Reshaping a nanobody against a TonB family protein

The target is a TonB family protein from Alcaligenaceae, possibly a single domain of it: MFVVRCLRWVGGLIAVLGFCGAAAAMQAEAKFSFDLARMSLHEALQKYSSLTGRSVIYDSGQMRGRYSSALQGQYTLDDALDLLIAGSGMEISYATARAVSLIMAPSAQSGRFAIAPSTASRPARQRYYGRLQAKLRRMLCADPALEAGAYRLVLQFRITPTPPSVDLLHVIASGRPELEPMILAALHGQPLEAPPPGFGQPVTLLIPARSGQQEGGCAP

The starting nanobody, numbered sequentially along its chain: EVQLVESGGGLVQPGGSLRLSCTASGMTGPLRGMGWYRQAPGNQRELAATIFSRGITYYADSVKGRFTISRDKNTVYLQMNSLKPEDTAVYYCHLKLRDDDGYYANYWGQGTQVTVSS

Co-folded model of the target and the binder:
């Protein structure tokens, strides 16, 4: 599927769709440079996250005794991560440009994947994510001790069915691990709006650190 | 429904060779990668080799230089040369799919026994 460079000749008013599509496709194929030795998996994932800006979500108790592969070269986000965790006993279960979650490779007796694909329509999912992120930000901002917006925050959780609430919450507060238990206490069990039918779980949300005074902060 | 059909296991003397194959059918999305996990008695399952959809490969250090993974469409092959007793394990075909929303689906086959014994 090739670029719509031909539209620059039109000088025209049209082609917003083609231009937007090309930009999205190019960003999805972006490559990053890596020069990482084999190391503890926890350390490798922290370096990967720092280099790429992509947050990695995993159960810290599952990291003991696991090691990364060495990784040299240029790779996309998904290729780099797949290679880095290869041989560690972990696999990617869900990935976006901003965040990724890992699962343990299951035993032969339990060889099912941990995350079900979403069957909800894309517009319904996007609207719900927006409302969900706004609600969780308000809850975090209600406690000034959490310093919401001062650090990158990744939340992964499930939504209970009846009544909908935050369950099985995992928290990564980049550079502020001392706040993670406090964030857990603030959010776990909190009521949520019902997700659309077929909404995929677990849910992964990224709340970026503010670089300035705009979004992600606690402004009204 | 995804199905993985494995073949090529067996009994072989040290230094011998085997070729495993696995064919995937019923896939519900684009192939992300195919590979082989193995599990020796009393051990955890480990990834031995994988080949991703773009052709990038991974090999565990214990098999590097002796094993070669390749893929032809929906079939993955593992050529195992210079086999050692420590290669004795059940070898499981692994299939990874990825949908447009970023969800991954992982499937493992029933396994095929490889035994390296004098």
């Amino acid at each position: 599927m090739f670029v719509v460079r031909c539209l620059r000749w039109v000088g025209g008013l049209i082609a917003v769709l083609g231009f937007c599509g090309a930009a999205a496709a190019m960003q999805a194929e972006a490559k990053f440079s890596f020069d990482l030795a084999r190391m503890s998996l926890h350390e490798a994932l922290q370096k990967y996250s720092s280099l790429t800006g992509r947050s990695v979500i995993y159960d810290s108790g599952q990291m003991r005794g696991r090691y990364s592969s060495a990784l040299q070269g240029q790779y996309t986000l998904d290729d780099a991560l797949d290679l880095l965790i290869a041989g560690s006993g972990m696999e990617i279960s869900y990935a976006t440009a901003r965040a990724v979650s890992l699962i343990m490779a299951p035993s032969a007796q339990s060889g099912r994947f941990a995350i079900a694909p979403s069957t909800a329509s894309r517009p319904a999912r996007q609207r719900y994510y927006g409302r969900l992120q706004a609600k969780l930000r308000r809850m975090l901002c209600a406690d000034p001790a959490l310093e919401a917006g001062a650090y990158r925050l990744v939340l992964q959780f499930r939504i209970t069915p009846t009544p909908p609430s935050v369950d099985l919450l995992h928290v990564i507060a980049s550079g502020r691990p001392e706040l993670e238990p406090m964030i857990l206490a603030a959010l776990h069990g909190q009521p949520l709006e019902a997700p659309p039918p077929g909404f995929g779980q677990p849910v992964t949300l990224l709340i970026p650190a503010r670089s300035g005074q705009q979004e992600g902060g606690c402004a009204p | 429904e995804v199905q993985l059909v494995e073949s090529g296991g067996g009994l072989v003397q040290p230094g011998g060779s085997l070729r495993l194959s696995c064919t995937a059918s019923g896939m519900t999305g684009p192939l992300r990668g195919m590979g082989w996990y193995r599990q020796a008695p009393g051990n955890q399952r480990e990834l031995a080799a994988t080949i991703f959809s773009r052709g990038i490969t991974y090999y565990a250090d214990s098999v590097k230089g002796r094993f070669t993974i390749s893929r032809d469409k929906n079939t993955v092959y593992l050529q195992m040369n210079s086999l050692k007793p420590e290669d004795t394990a059940v070898y499981y075909c692994h299939l990874k799919l990825r949908d447009d929303d970023g969800y991954y689906a992982n499937y493992w086959g029933q396994g095929t026994q490889v035994t390296v014994s004098s």

All structures and outcomes here are computed predictions, not laboratory measurements.

The first candidate is T57->P + Y58->F + Y103->S. In the starting binder, our initial reference, CDR2's T57 grazes target L83 and Y58 lies against A86 and G87, while CDR3's Y103 rests on target Y94. Predicted affinity decreases. The binder shifts and F58 keeps its partners, but P57 has no steady contact and S103 only brushes S93 and Y94. Losing the ring at 103 is one plausible cost.

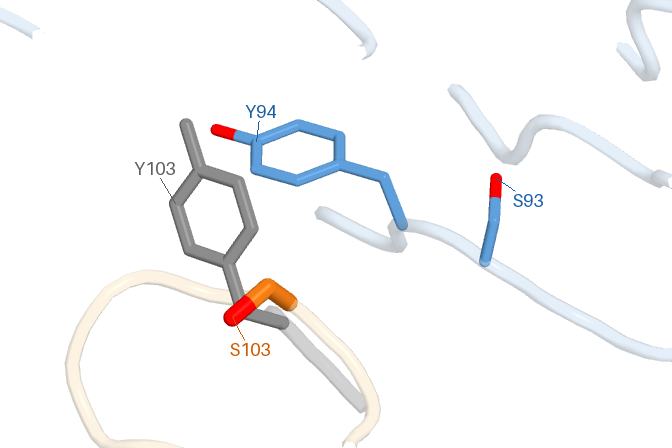
Y103->S near target S93 and Y94, with the old binder overlaid on the new pose, the old side chain gray, the new one orange and target residues blue. Only one of the repeated predictions is pictured each time, with dashes for its possible hydrogen bonds; the text goes by what most predictions agree on, which may be fewer bonds.

Next comes F52->Y + I56->A + R98->K. In CDR2, F52 leans on target D82 and I56 covers Y75, D79 and L83; CDR3's R98 pairs with target D78. The set is predicted to be harmless but no improvement, so the reference stays. K98 keeps the salt bridge, Y52 adds L83, and A56 is left just skimming L83. A gain and a loss may be cancelling.

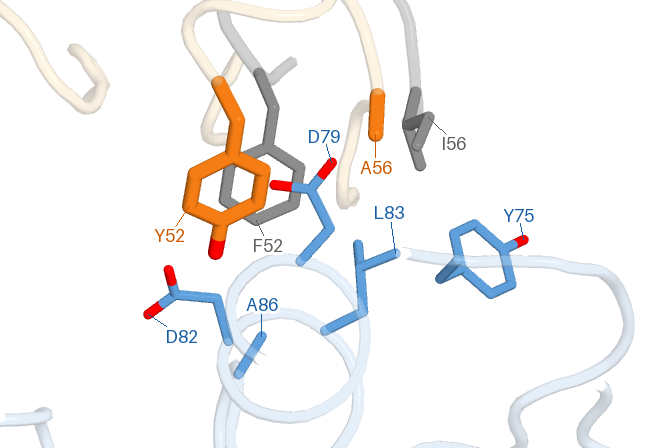
F52->Y and I56->A beside target Y75, D79, D82 and L83.

Y58->L + G102->L replaces the ring over target A86 and G87 and a CDR3 glycine whose backbone hydrogen-bonds to that of target A95. This is expected to hurt badly. No reliable pose emerges, so I can only suggest that leucine covers the flat patch poorly or strains the loop at 102.

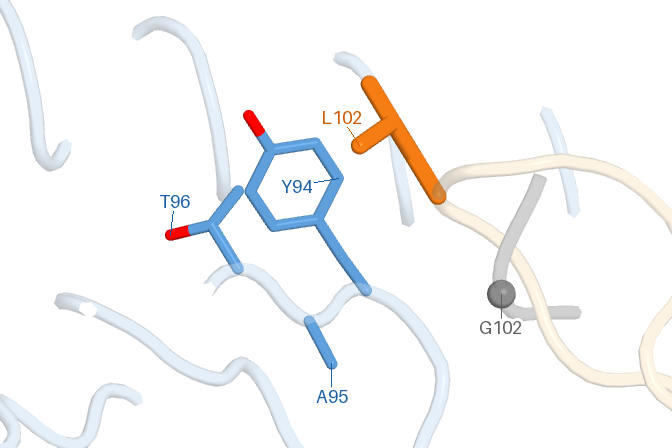
G102->L near target Y94, A95 and T96.

In R32->F + D101->P + Y103->W, the outgoing CDR1 arginine forms salt bridges with target D79 and D82 and bonds to the D78 backbone. Binder D101 grazes target Y94, on which Y103 rests. The candidate is predicted to bind far more weakly and cannot be placed with confidence. Phenylalanine has no charge to offer that acidic helix, a likely contributor.

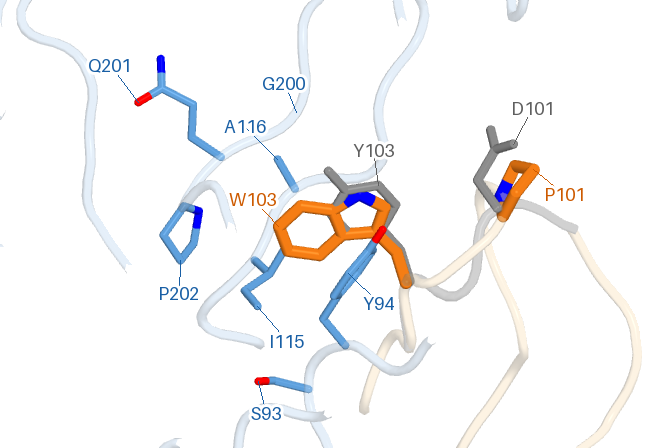
Y103->W and D101->P, overlaid on the earlier pose, near target S93, Y94 and P202.

Y58->V + Y103->H + Y104->F alters three binder tyrosines: the one on target A86 and G87, the one on Y94, and Y104, which lies along I92 and S93 and pairs with the S93 backbone. Predicted affinity decreases sharply, and the pose is uncertain. Y104 loses only a hydroxyl, so I suspect the other two changes more.

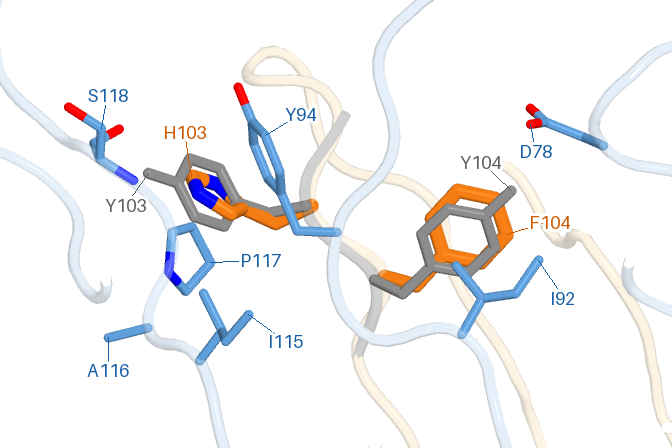
Y103->H and Y104->F, overlaid on the earlier pose, near target I92, Y94 and P117.

T57->W + Y103->N + Y104->L changes the threonine at the edge of target L83 and both tyrosines along the target's I92 to Y94 strand. It is predicted to destabilize the complex severely. Without a dependable pose, my guess is that removing both rings leaves too little surface against the strand.

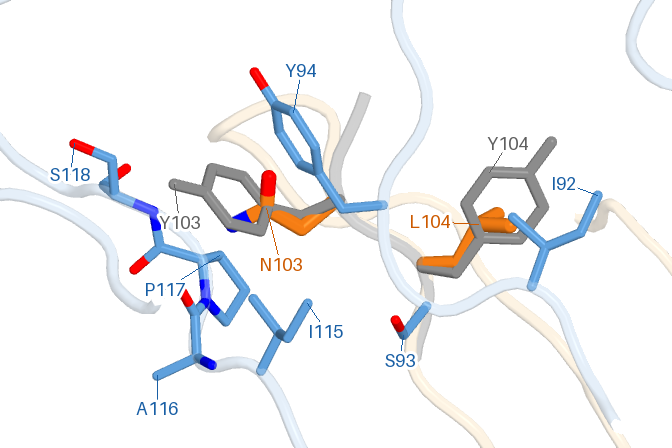
Y103->N and Y104->L, overlaid on the earlier pose, near target I92, S93 and Y94.

Y104->M + N106->G + Y107->K stays within CDR3, where Y104 holds target I92 and S93, N106 skims E91 and I92, and Y107 has no steady partner. This is expected to be very harmful. There are no trustworthy contacts to read, though a lost ring and a more flexible backbone could loosen the loop.

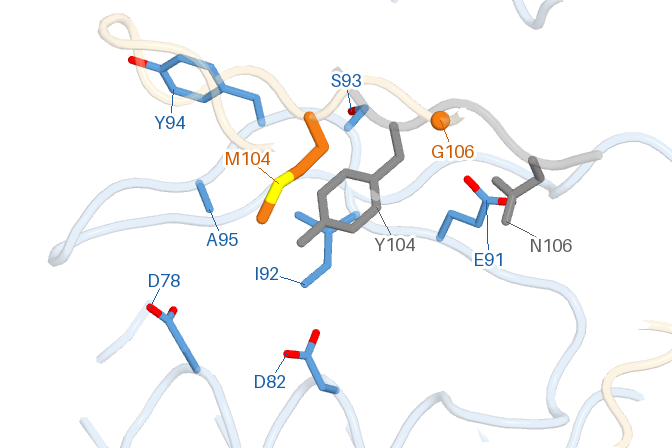
Y104->M and N106->G near target E91, I92 and S93.

R54->L + Y103->D removes a CDR2 arginine paired with target E29 and D79, along with the ring on target Y94. Binding is predicted to be weaker, with no convincing pose. Both changes make the binder more negative, which may suit this largely acidic site poorly.

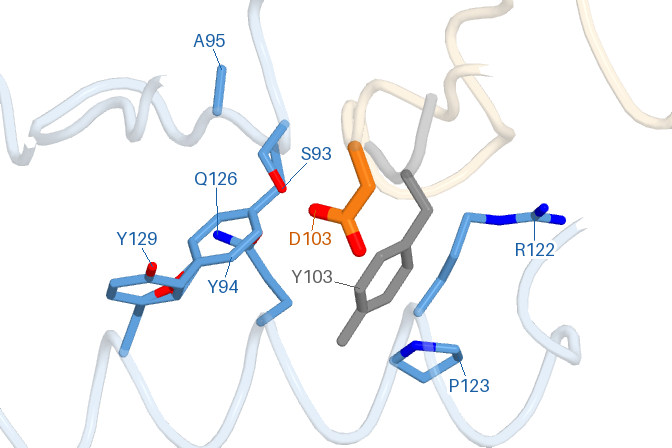
Y103->D near target Y94, R122 and Y129.

With F52->L + G102->L + N106->R, the affected contacts are F52 on target D82, the G102 backbone bond to A95, and N106's light touch on E91 and I92. Predicted affinity decreases and the placement is unresolved. Leucine at 102 recurs, but its share of the loss cannot be separated.

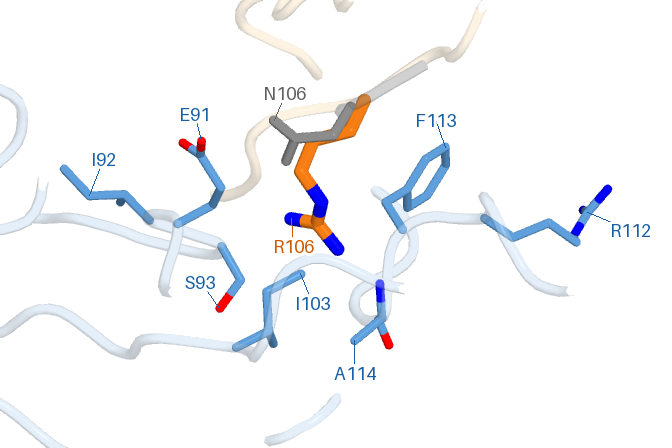
N106->R, overlaid on the earlier pose, near target E91, I92 and S93.

R32->H + Y58->V revisits the arginine on target D78, D79 and D82 and the tyrosine on A86 and G87. The pair is expected to hurt greatly and yields no credible pose. Histidine is shorter and mostly neutral, and valine is small, so both contacts probably suffer.

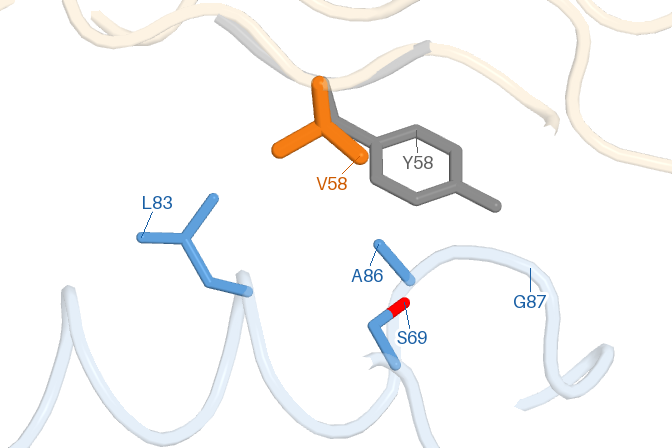
Y58->V, overlaid on the earlier pose, near target L83, A86 and G87.

I56->R + Y58->F changes the isoleucine against target Y75, D79 and L83 and the tyrosine over A86 and G87. It is predicted to destabilize the complex. In a shifted pose, R56 touches Y75 and bonds to the Q74 backbone but approaches target K31, while F58 retains only A86. Charge repulsion and lost packing could explain it.

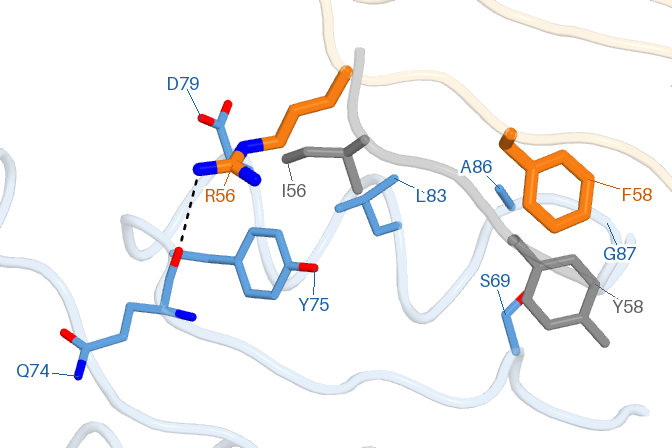
I56->R and Y58->F near target Q74, Y75, L83 and A86.

R54->S + K96->R exchanges two basic residues: R54 pairs with target E29 and D79, and CDR3's K96 with D82 and E91. This candidate is predicted to bind more tightly and becomes the reference. S54 hydrogen-bonds to D79, and R96 keeps the D82 salt bridge. The binder also shifts, linking its D99 to target R125, Y103 to Y129 and N106 to E91. That broader CDR3 contact may outweigh the lost salt bridges.

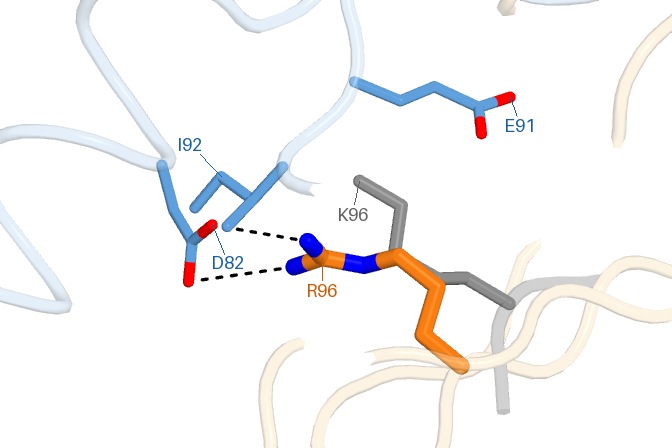
K96->R beside target D82, E91 and I92.

On this new reference, S54->N + Y58->F + G102->D alters the serine bonded to target D79, the tyrosine on A86 and the glycine paired with A95. Predicted affinity decreases steeply, leaving no reliable pose. Aspartate, like leucine, may not tolerate the backbone shape that glycine allows at 102.

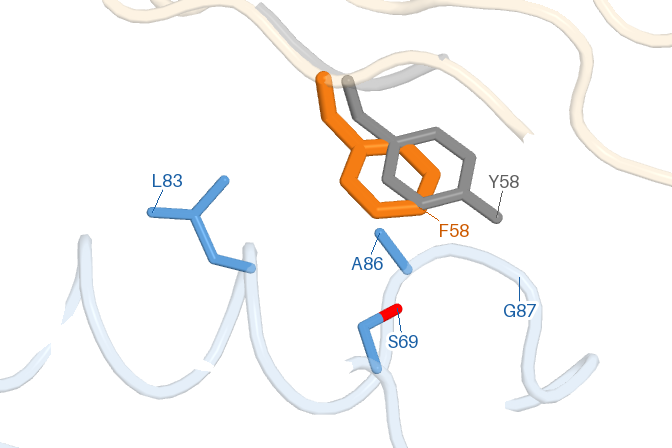
Y58->F near target S69, L83, A86 and G87.

In F52->Y + I56->V, the old phenylalanine touches target D82 and L83, and the isoleucine Y75, D79 and L83. The pair is predicted to be helpful and is carried forward. Y52 sits on D82, V56 keeps all three partners, and binder R32 adds packing against D78. Since Y52 gave no net gain alongside A56 and K98, valine may preserve packing that alanine cannot, though the backgrounds differ.

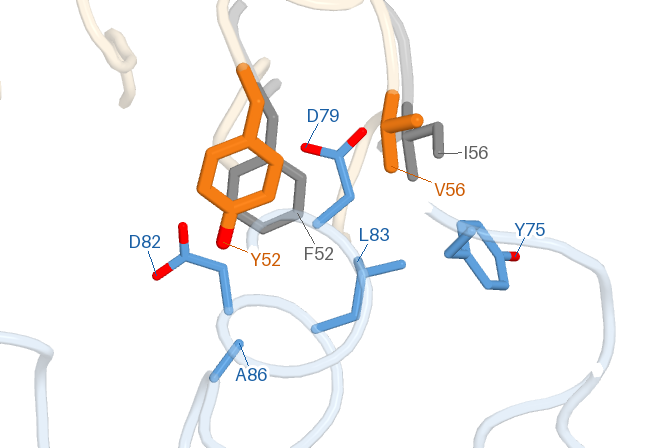
I56->V and F52->Y beside target Y75, D79, D82 and L83.

G102->L + Y104->T changes both residues that pair with the target strand's backbone, at A95 and S93; Y104 also covers I92. It is predicted to bind much more weakly. L102 now touches target Y94 and Y129 but loses the A95 bond, T104 holds only S93, and binder Y103 loses its packing on Y129. The new contacts apparently cannot replace the strand pairing.

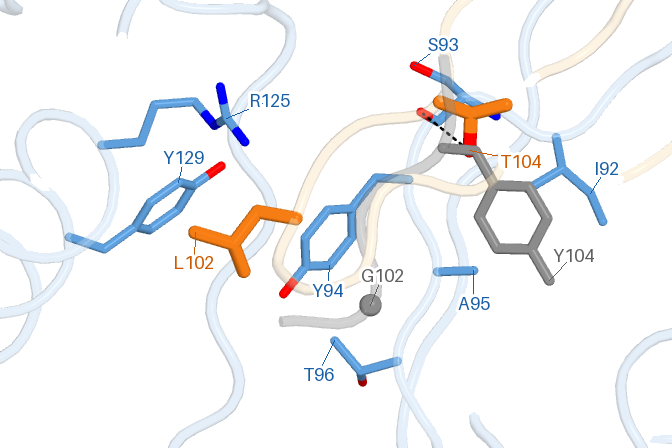
Y104->T and G102->L near target I92, S93, A95 and Y129.

Y52->F + V56->P reverts the tyrosine on target D82 and replaces the valine on Y75, D79 and L83. This is expected to hurt considerably. The pose moves, F52 touches D82 and L83, and P56 keeps only L83. Earlier references carried F52, so proline is the likelier cause, perhaps by distorting CDR2.

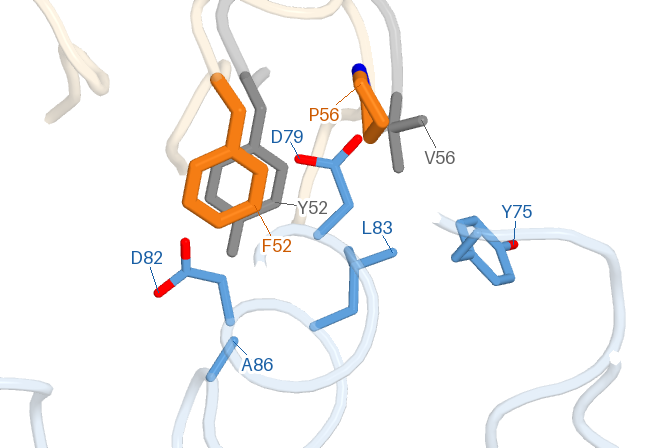
Y52->F and V56->P near target Y75, D79, D82 and L83.

G33->S + Y58->W + N106->P involves a CDR1 glycine with no steady contact, the tyrosine on target A86 and the asparagine bonded to target E91. It is predicted to stabilize the complex and becomes the reference. W58 spreads across L83, A86 and G87 and hydrogen-bonds to S69, P106 meets target I115, and S33 still has no steady partner. The larger ring is an appealing explanation, although no candidate tests it alone.

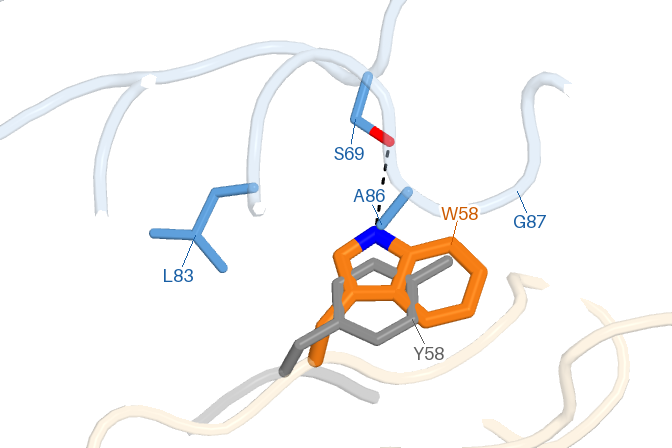
Y58->W beside target S69, L83, A86 and G87.

R32->E + R98->K + D100->P changes three charged residues. R32 engages target D78, D79 and D82, R98 now bonds to the A95 backbone, and CDR3's D100 forms a salt bridge with R122. Predicted affinity decreases dramatically. E32 puts a negative charge beside D82, K98 has no steady contact, and P100 touches R122 without the salt bridge. The charge reversal is probably the largest cost.

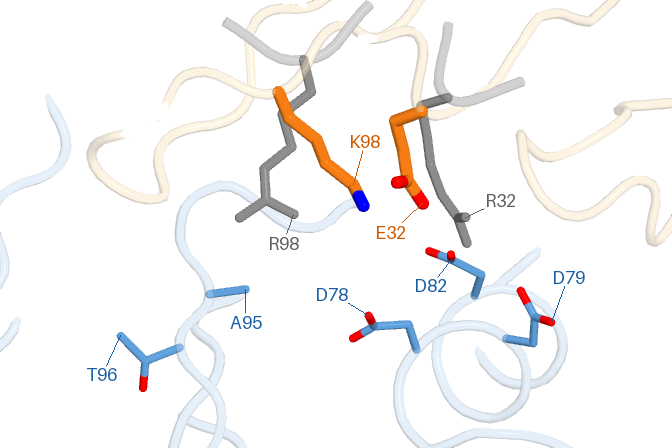
R32->E and R98->K near target D78, D79, D82 and A95.

The best design therefore carries G33->S + F52->Y + R54->S + I56->V + Y58->W + K96->R + N106->P. It has a confidently modelled interface and is predicted to bind far more tightly than the start: EVQLVESGGGLVQPGGSLRLSCTASGMTGPLRSMGWYRQAPGNQRELAATIYSSGVTWYADSVKGRFTISRDKNTVYLQMNSLKPEDTAVYYCHLRLRDDDGYYAPYWGQGTQVTVSS

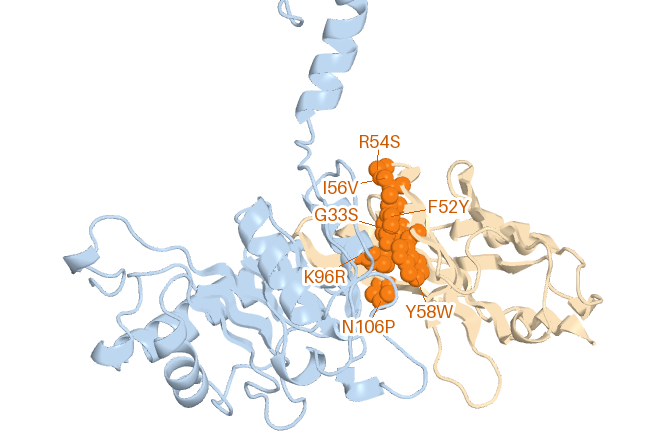
The whole final complex, with the target pale blue, the binder pale orange and side chains that differ from the start as orange spheres.

Although the changes were always tested in groups, the predictions favor a consistent pattern. The target's acidic helix around D79 and D82 is best met by arginines at binder positions 32 and 96, with a small hydrogen-bonding serine at 54. The neighboring patch around target L83 and A86 favors an aromatic residue at 52, a compact branched hydrophobe at 56 and a broad tryptophan at 58.

Along the target's I92 to A95 strand, the predictions favor keeping binder G102 and Y104 for backbone pairing, with Y103 against target Y94 and Y129. Binder R98 bonds to the same strand, D100 and D101 complement target R122 and R125, and P106 rests on I115. They argue against replacing R32, especially with an acid, adding a side chain at 102, replacing the tyrosines at 103 and 104, shrinking position 58, or putting proline or arginine at 56.